# Reading an antibody interface on an RNA recognition motif

The starting design is an antibody Fv modelled against a helix of its target, an RNA recognition motif.

Target: MVKIFVGGLRPDVSELDLVMYISLYAQVNTIKVVRDKVTKRCKGYAFLEMASQAEAEKAVSMLNGETFSGQVLNIKISEEPAPAPKPYVKASKPYENRRPRS

Starting design: VH: QVQLVQSGAEVKKPGASVKVSCKASGYISRVLVINWVRQATGQGLEWMGWILIRINVKGYAQKFQGRVTMTRNTSISTAYMELSSLRSEDTAVYYCARAERLGGTIALAYWGQGTTVTVSS VL: QSVLTQPPSVSAAPGQKVTISCSGSSSNIGRSGVSWYQQLPGTAPKLLIYDNNNRPSGIPDRFSGSKSGTSATLGITGLQTGDEADYYCGTFDGSTDTPAVFGGGTKLTVL

This is the structural model for those sequences.
Amino acid sequence: MVKIFVGGLRPDVSELDLVMYISLYAQVNTIKVVRDKVTKRCKGYAFLEMASQAEAEKAVSMLNGETFSGQVLNIKISEEPAPAPKPYVKASKPYENRRPRS
Amino acid sequence: QVQLVQSGAEVKKPGASVKVSCKASGYISRVLVINWVRQATGQGLEWMGWILIRINVKGYAQKFQGRVTMTRNTSISTAYMELSSLRSEDTAVYYCARAERLGGTIALAYWGQGTTVTVSS
Amino acid sequence: QSVLTQPPSVSAAPGQKVTISCSGSSSNIGRSGVSWYQQLPGTAPKLLIYDNNNRPSGIPDRFSGSKSGTSATLGITGLQTGDEADYYCGTFDGSTDTPAVFGGGTKLTVL
Repeated sequence: MVKIFVGGLRPDVSELDLVMYISLYAQVNTIKVVRDKVTKRCKGYAFLEMASQAEAEKAVSMLNGETFSGQVLNIKISEEPAPAPKPYVKASKPYENRRPRS
Repeated sequence: QVQLVQSGAEVKKPGASVKVSCKASGYISRVLVINWVRQATGQGLEWMGWILIRINVKGYAQKFQGRVTMTRNTSISTAYMELSSLRSEDTAVYYCARAERLGGTIALAYWGQGTTVTVSS
Repeated sequence: QSVLTQPPSVSAAPGQKVTISCSGSSSNIGRSGVSWYQQLPGTAPKLLIYDNNNRPSGIPDRFSGSKSGTSATLGITGLQTGDEADYYCGTFDGSTDTPAVFGGGTKLTVL
């Protein structure tokens, strides 16, 4: 699956309307509209997982710069950082007091 | 042609649960959004929630939060609605309906035949 | 309680015209397209009008819709006894909280 960034969204955008619109052009697998926790309004962007690299490229080529609900979409393929295996360094007792570096 | 075929009628006692299925067939678009709407005898339409069959996105009406669970089986294009802790006022016909984006708007374009759920003691 | 207000009933004779109103607010009809549904006795609802004034394939042009501000109207001309049904307006704005909102319904009787 390939992640895309979708910007240019109105604060009242809905997940359903956005996914139905984008899905006219490319196959979407997941959607996450980024919202303020208190107000629940969209912060202006969403992340979608597309079915493949080809579907992600199709979404960008057909929809980037197009108008959705009166605003111009900004669509890019996101670099998905591979989750690196985090080395677990176990101290001889549980780490509870580690001071962050400043 | 798009068709939505629902499971058969159910009779339940108060406190039980019911699970209604809705199978989509015919032309299947990339987006298959199923809405659940119920109608008690002589009453209007009451929206319950929606689920996308192919992705992990769904929403419930606030009235049914905590009692409704919508699930799907993508491989057979089927949506499910489960309502728990049934009461007599849950007696209704339960419809599934497919949402379509038509023009610049969404409408419930195709409807299943309905599933009668009777809750009686 | 329905968010969209419709008259509970209307009636007219065969061949005449009837209108069915649907009153809402700026948060629904004022910003979203209106759809209309026909429910014949004992059957599921059927989409009749979408996006204020468009007919799906197979719906005759004697069914019409319009919207002005926060109100919508369904018009039916050349009434037939087969038009006797319940009619619902609705909006579907895709919001995560209440994406579908229906009127209370209007029973049409053809006398």

All structures and binding effects here are computed, not measured. Binder residues carry H: (heavy) or L: (light), target residues have no prefix, and numbering is sequential along each chain.

The heavy-chain loops cover hydrophobic Leu16, Val19 and Met20, while H:Arg101 and L:Arg31 form salt bridges with Asp17 and Asp12, respectively. Each variant is built on and compared with the best design so far, the template.

## The helix face and its rim

Q: Do H:Trp50Ile, H:Leu52Met and H:Arg101Ile together do anything to binding?

A: Yes, they are predicted to weaken it. No reliable pose emerges to explain why, though the original residues touch Leu16, Val19 and Asp17, respectively.

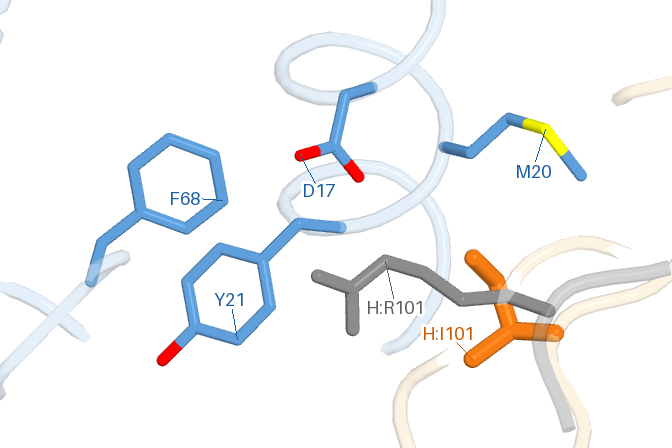
H:Arg101Ile on the template's pose near Asp17, Met20 and Tyr21, with the old side chain gray, the new orange and the target blue. Dashes in these pictures mark polar contacts in a single prediction; only those that persist from model to model count as bonds in the text.

Q: Say we engineer in H:Val31Ile. Gain, loss or no real change?

A: No real change is predicted. The pose shifts, but the longer CDR-H1 side chain meets the same Met20 and Ser23.

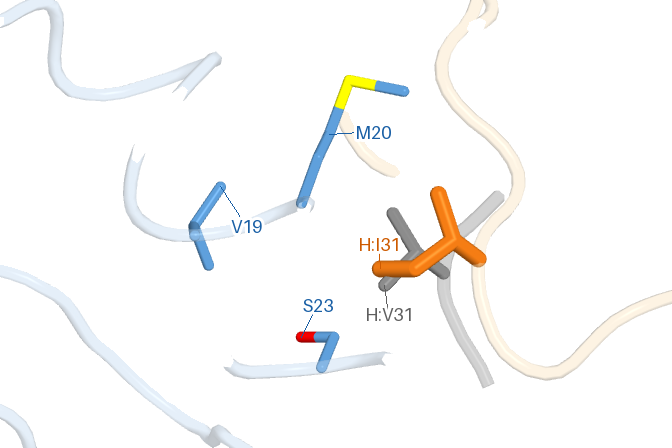
H:Val31Ile beside Val19, Met20 and Ser23.

Q: Do H:Leu52Lys, H:Asn56Gly and H:Arg101Leu improve binding?

A: No, predicted binding is worse, and the pose is uncertain. Placing a charge beside hydrophobic Val19, loosening CDR-H2 with glycine or removing Asp17's partner could each contribute.

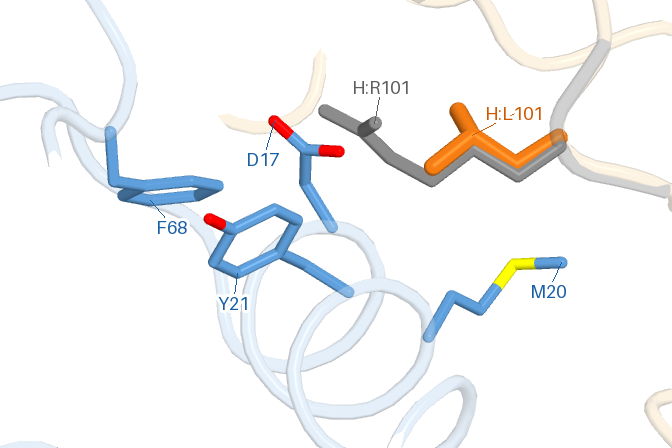
H:Arg101Leu on the template's pose, near Asp17, Met20 and Tyr21.

Q: Does H:Ile106Val affect binding at all?

A: Not really, it is computed to be neutral. The shorter CDR-H3 residue keeps Asp17 but releases Leu16 and Met20. As the pose shifts, the L:Asp93 backbone gains a hydrogen bond to Ser14, perhaps compensating.

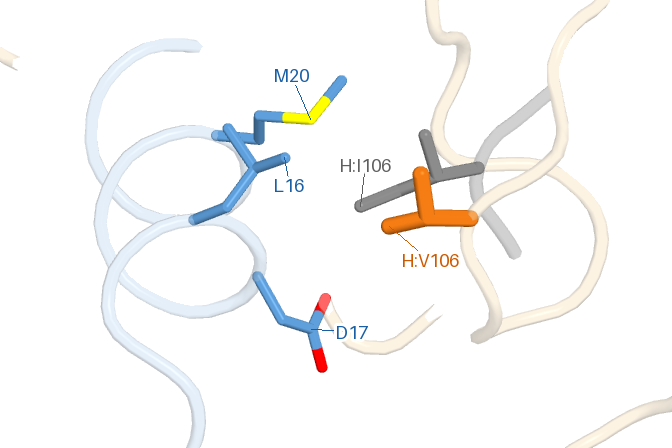
H:Ile106Val with Leu16, Asp17 and Met20.

Q: Suppose we introduce H:Arg101Tyr. Gain, loss or neither?

A: Neither, by prediction. The Asp17 salt bridge goes, but the ring keeps Met20 and Tyr21 and adds Leu24. Extra packing may offset the lost charge pair here.

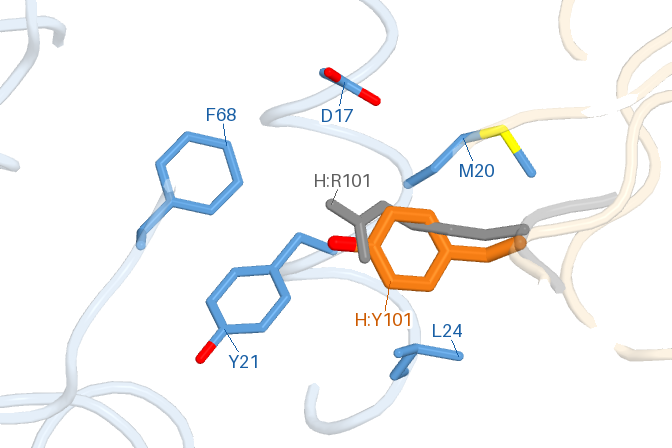
H:Arg101Tyr among Asp17, Met20, Tyr21 and Leu24.

Q: Do H:Ile106Leu, L:Asp93Arg and L:Gly94Arg make a better binder?

A: No, it is expected to bind worse. Two bulky cations may fit poorly where CDR-L3 grazes Ser14, or leucine may disturb the helix packing. Without a dependable pose, these remain guesses.

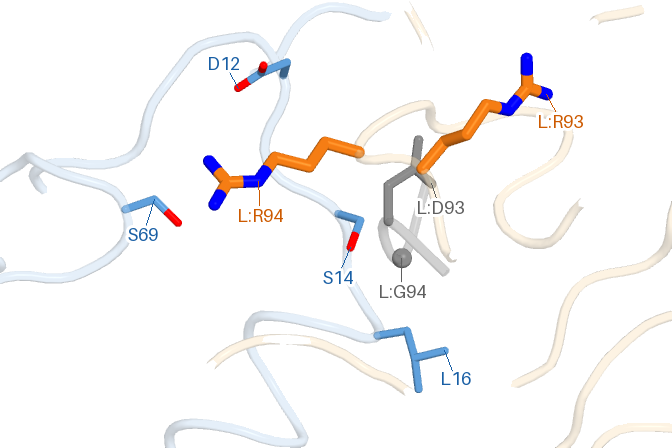
L:Asp93Arg and L:Gly94Arg on the template's pose, near Asp12, Ser14 and Leu16.

Q: Do H:Arg30Lys, L:Arg31Glu and L:Ser95Arg change binding?

A: Not really, the prediction is neutral. H:Lys30 loses the hydrogen bond to Tyr25's backbone, and L:Glu31 loses the Asp12 salt bridge. A like-charge pairing with Lys58 disappears while another appears between L:Arg95 and Arg41. These rim effects may be small or may cancel.

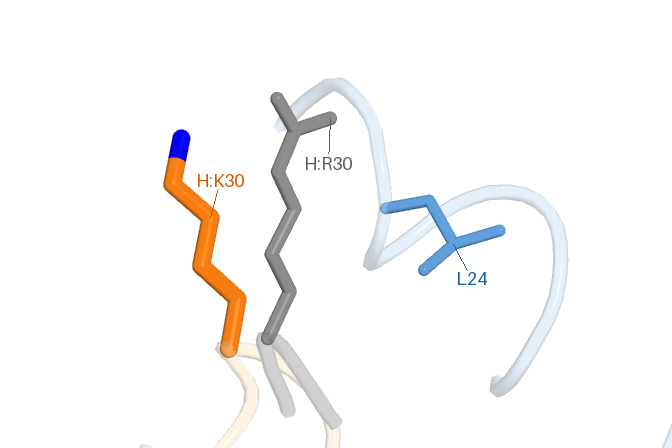
H:Arg30Lys near Leu24, with the template laid onto the variant's pose.

Q: Say we make H:Leu52Phe. Gain, loss or no real change?

A: A predicted gain, and this variant replaces the start as template. Leucine touches only Val19, whereas phenylalanine, in a shifted pose, spans Leu16, Val19 and Met20. The broad CDR-H2 ring probably shields more of this hydrophobic patch from water.

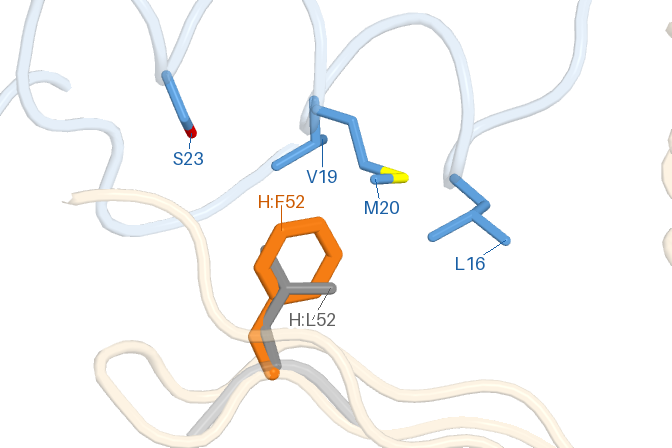
H:Leu52Phe against Leu16, Val19 and Met20, with the template overlaid.

Q: Does L:Gly94Pro make the Fv bind better?

A: Yes, predicted binding rises greatly, and the mutation joins the template. Proline only brushes Asp12, Val13 and Ser14, so direct contact explains little. It may instead restrict the shape of CDR-L3: the pose shifts, L:Phe92 trades Leu16 for Ser14 and Asp17, and L:Arg31 reaches Arg10.

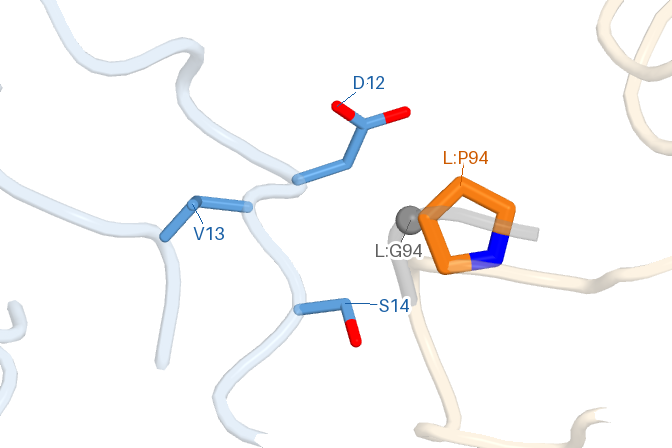
L:Gly94Pro beside Asp12, Val13 and Ser14.

Q: Does H:Arg101Met do anything to binding?

A: Yes, it weakens it in the model. Methionine still lies against Met20 and Tyr21 but cannot pair with Asp17. Unlike the earlier tyrosine, it adds no packing partner, which may explain the difference.

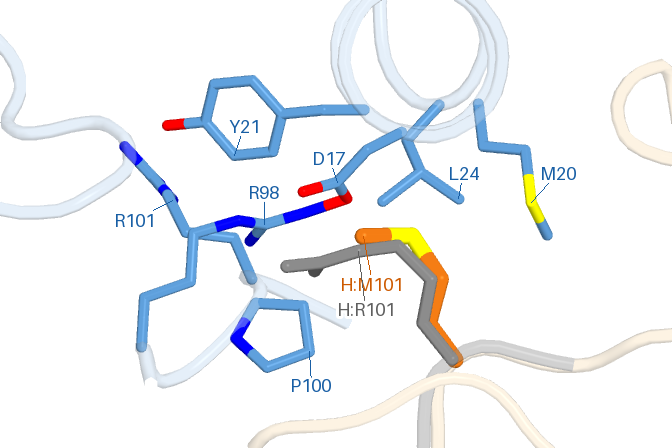
H:Arg101Met near Asp17, Met20 and Tyr21, with the template overlaid.

## Around CDR-H2 and CDR-L3

Q: Say we combine H:Val57Met, H:Gly103Arg and L:Pro99Val. Gain, loss or neither?

A: A computed gain, so all three enter the template. Where valine skims Asn29 and Ile31, the longer, flexible H:Met57 nestles against Val19, Ile31 and Tyr88. H:Trp50 also reaches Tyr88, and the H:Tyr60 backbone bonds to Ser92. H:Arg103 finds no stable partner, and L:Val99 has less contact with Leu16 than proline does. Methionine is a plausible contributor, but no variant isolates this mutation.

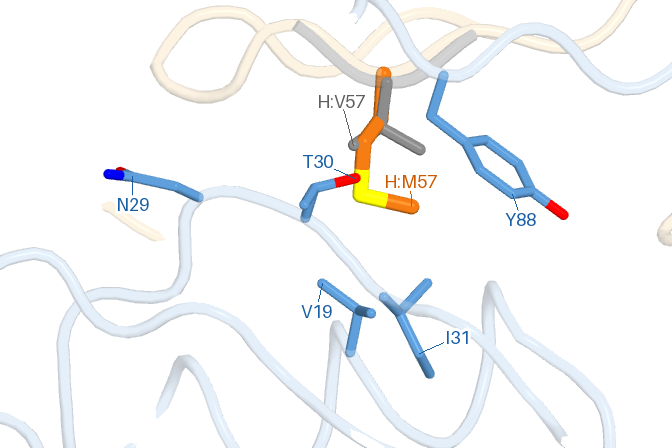
H:Val57Met among Val19, Ile31 and Tyr88, with the template overlaid.

Q: Do H:Val31Thr, H:Lys58Glu and L:Thr96Ser improve binding?

A: No, modelled binding falls, and the pose moves. The more polar H:Thr31 loses Met20, and L:Ser96 lets go of Ser92 and Lys93. H:Glu58 keeps its backbone hydrogen bonds with Tyr88 and Lys90 despite the charge reversal. This variant cannot apportion the loss.

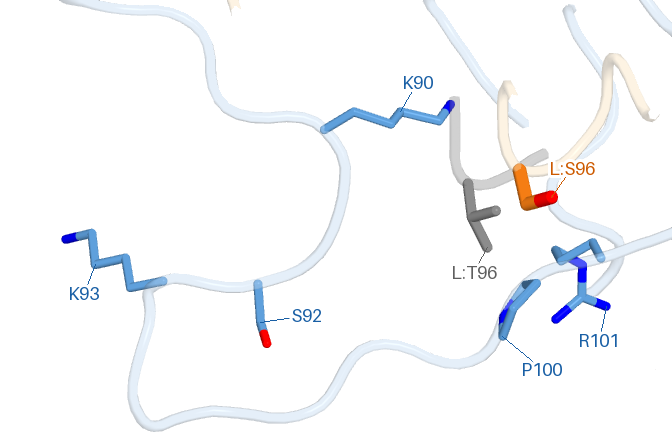
L:Thr96Ser with Lys90, Ser92 and Lys93.

Q: Does H:Arg101Tyr affect binding on this template?

A: Yes, it is predicted to weaken it. A hydrogen bond replaces the Asp17 salt bridge, this time without added Leu24 packing, and H:Ile106 loses Asp17. A mutation tolerated in one setting can be costly in another.

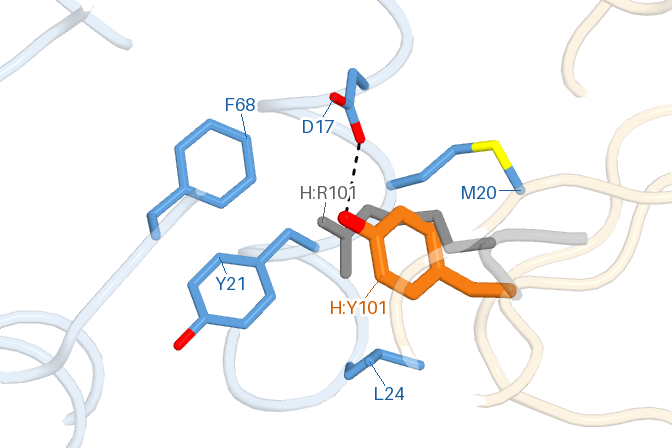
H:Arg101Tyr beside Asp17, Met20, Tyr21 and Leu24.

Q: Suppose we introduce L:Thr96Pro. Gain, loss or no real change?

A: A predicted loss. Threonine rests against Ser92 and Lys93 and bonds to Ser92 through its backbone. In a shifted pose, proline instead meets Arg35 and Lys40 and bonds to Lys90. Its constrained backbone may not suit the original arrangement.

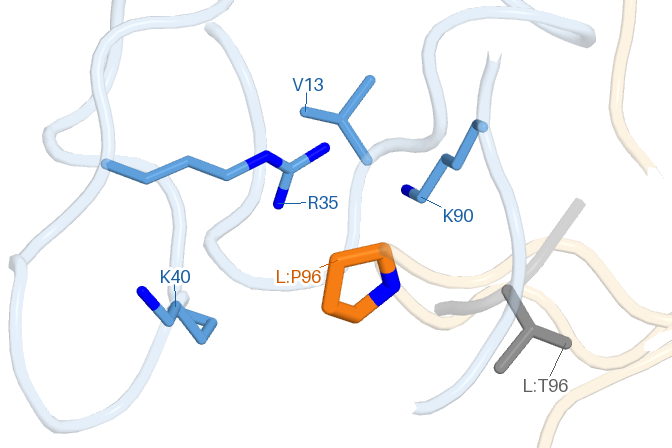
L:Thr96Pro near Arg35, Lys40 and Lys90, with the template overlaid.

Q: Does L:Thr96Ser alone make a better binder?

A: No, computed binding is worse. Removing one methyl group costs the Ser92 hydrogen bond and the packing against Ser92 and Lys93. Threonine's branched shape probably seats the loop, and its absence may also contribute to the earlier triple variant's loss.

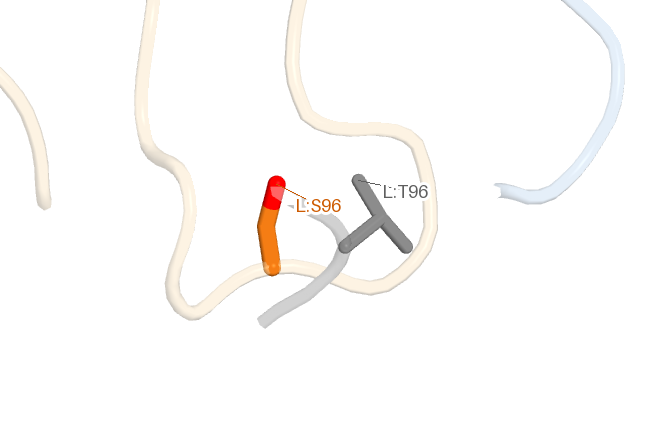
L:Thr96Ser with the template overlaid and no target residue close enough to draw.

Q: Does L:Pro94Ser change binding at all?

A: Not really, it is modelled as neutral, so proline stays. Serine adds a hydrogen bond to Asp12's backbone, while H:Trp47 loses Ser92. Proline's ring thus seems dispensable, perhaps because serine is also less flexible than glycine or because its new bond compensates.

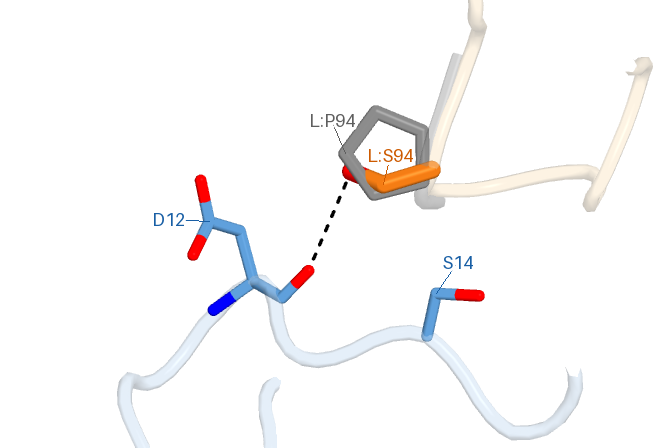
L:Pro94Ser beside Asp12 and Ser14.

Q: Say we engineer in H:Ile55Tyr, H:Asn56Tyr and H:Arg101Tyr. Gain, loss or neither?

A: A large predicted loss. H:Tyr55 gains Val19 and Ser23 but drops Asn29, and H:Tyr56 loses Pro87. H:Tyr101 reaches Leu24 but exchanges the Asp17 salt bridge for a hydrogen bond. Elsewhere, H:Ile106 leaves Leu16 and Asp17, and H:Tyr60 loses a bond to Ser92. Three rings may make their own contacts at their neighbours' expense.

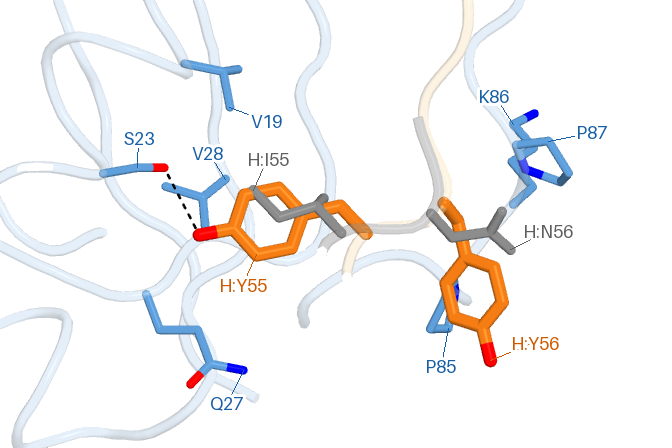
H:Ile55Tyr and H:Asn56Tyr near Val19, Ser23, Val28 and Pro87.

Q: Do H:Arg54Glu, H:Met57Leu and L:Phe92Tyr do anything to binding?

A: Yes, they are expected to weaken it. H:Leu57 keeps Val19 but misses Ile31 and Tyr88, and in the shifted pose H:Trp50 and H:Asn56 also lose Tyr88. L:Tyr92 swaps its packing for a Ser14 hydrogen bond, while H:Glu54, like arginine, hardly meets Gln27. The looser hold on Tyr88 may matter, but no single mutation can be blamed.

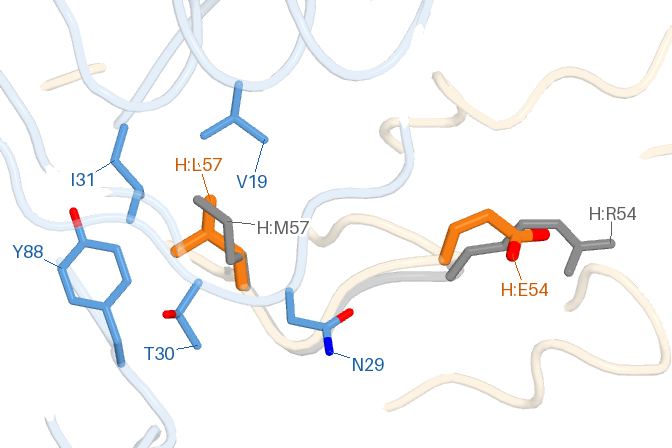
H:Met57Leu and H:Arg54Glu with Val19, Ile31 and Tyr88.

## The whole interface

The best design carries H:Leu52Phe, H:Val57Met, H:Gly103Arg, L:Gly94Pro and L:Pro99Val. Its interface is confidently modelled, and it is predicted to bind far better than the start.

Final design: VH: QVQLVQSGAEVKKPGASVKVSCKASGYISRVLVINWVRQATGQGLEWMGWIFIRINMKGYAQKFQGRVTMTRNTSISTAYMELSSLRSEDTAVYYCARAERLRGTIALAYWGQGTTVTVSS VL: QSVLTQPPSVSAAPGQKVTISCSGSSSNIGRSGVSWYQQLPGTAPKLLIYDNNNRPSGIPDRFSGSKSGTSATLGITGLQTGDEADYYCGTFDPSTDTVAVFGGGTKLTVL

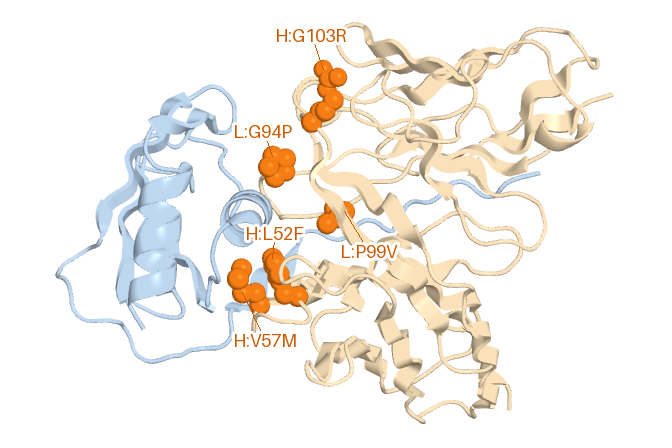
The final complex, with the target pale blue, the binder pale orange and the mutated side chains as orange spheres.

The predictions favor broad hydrophobic cover of Leu16, Val19 and Met20, with aromatic H:Phe52 spanning all three. Beside it, H:Met57 reaches Ile31 and Tyr88, though its support comes only from combined mutations. Arginine suits H:101 because it both packs against the helix and pairs with Asp17. In CDR-L3, the models prefer proline or serine over glycine at L:94, and threonine at L:96. Backbone hydrogen bonds from H:Asn56, H:Lys58, H:Tyr60 and H:Gln62 hold the Tyr88 to Ser92 strand and look worth preserving.

The predictions argue against purely hydrophobic replacements at H:101, serine or proline at L:96, and simultaneous tyrosines at H:55, H:56 and H:101.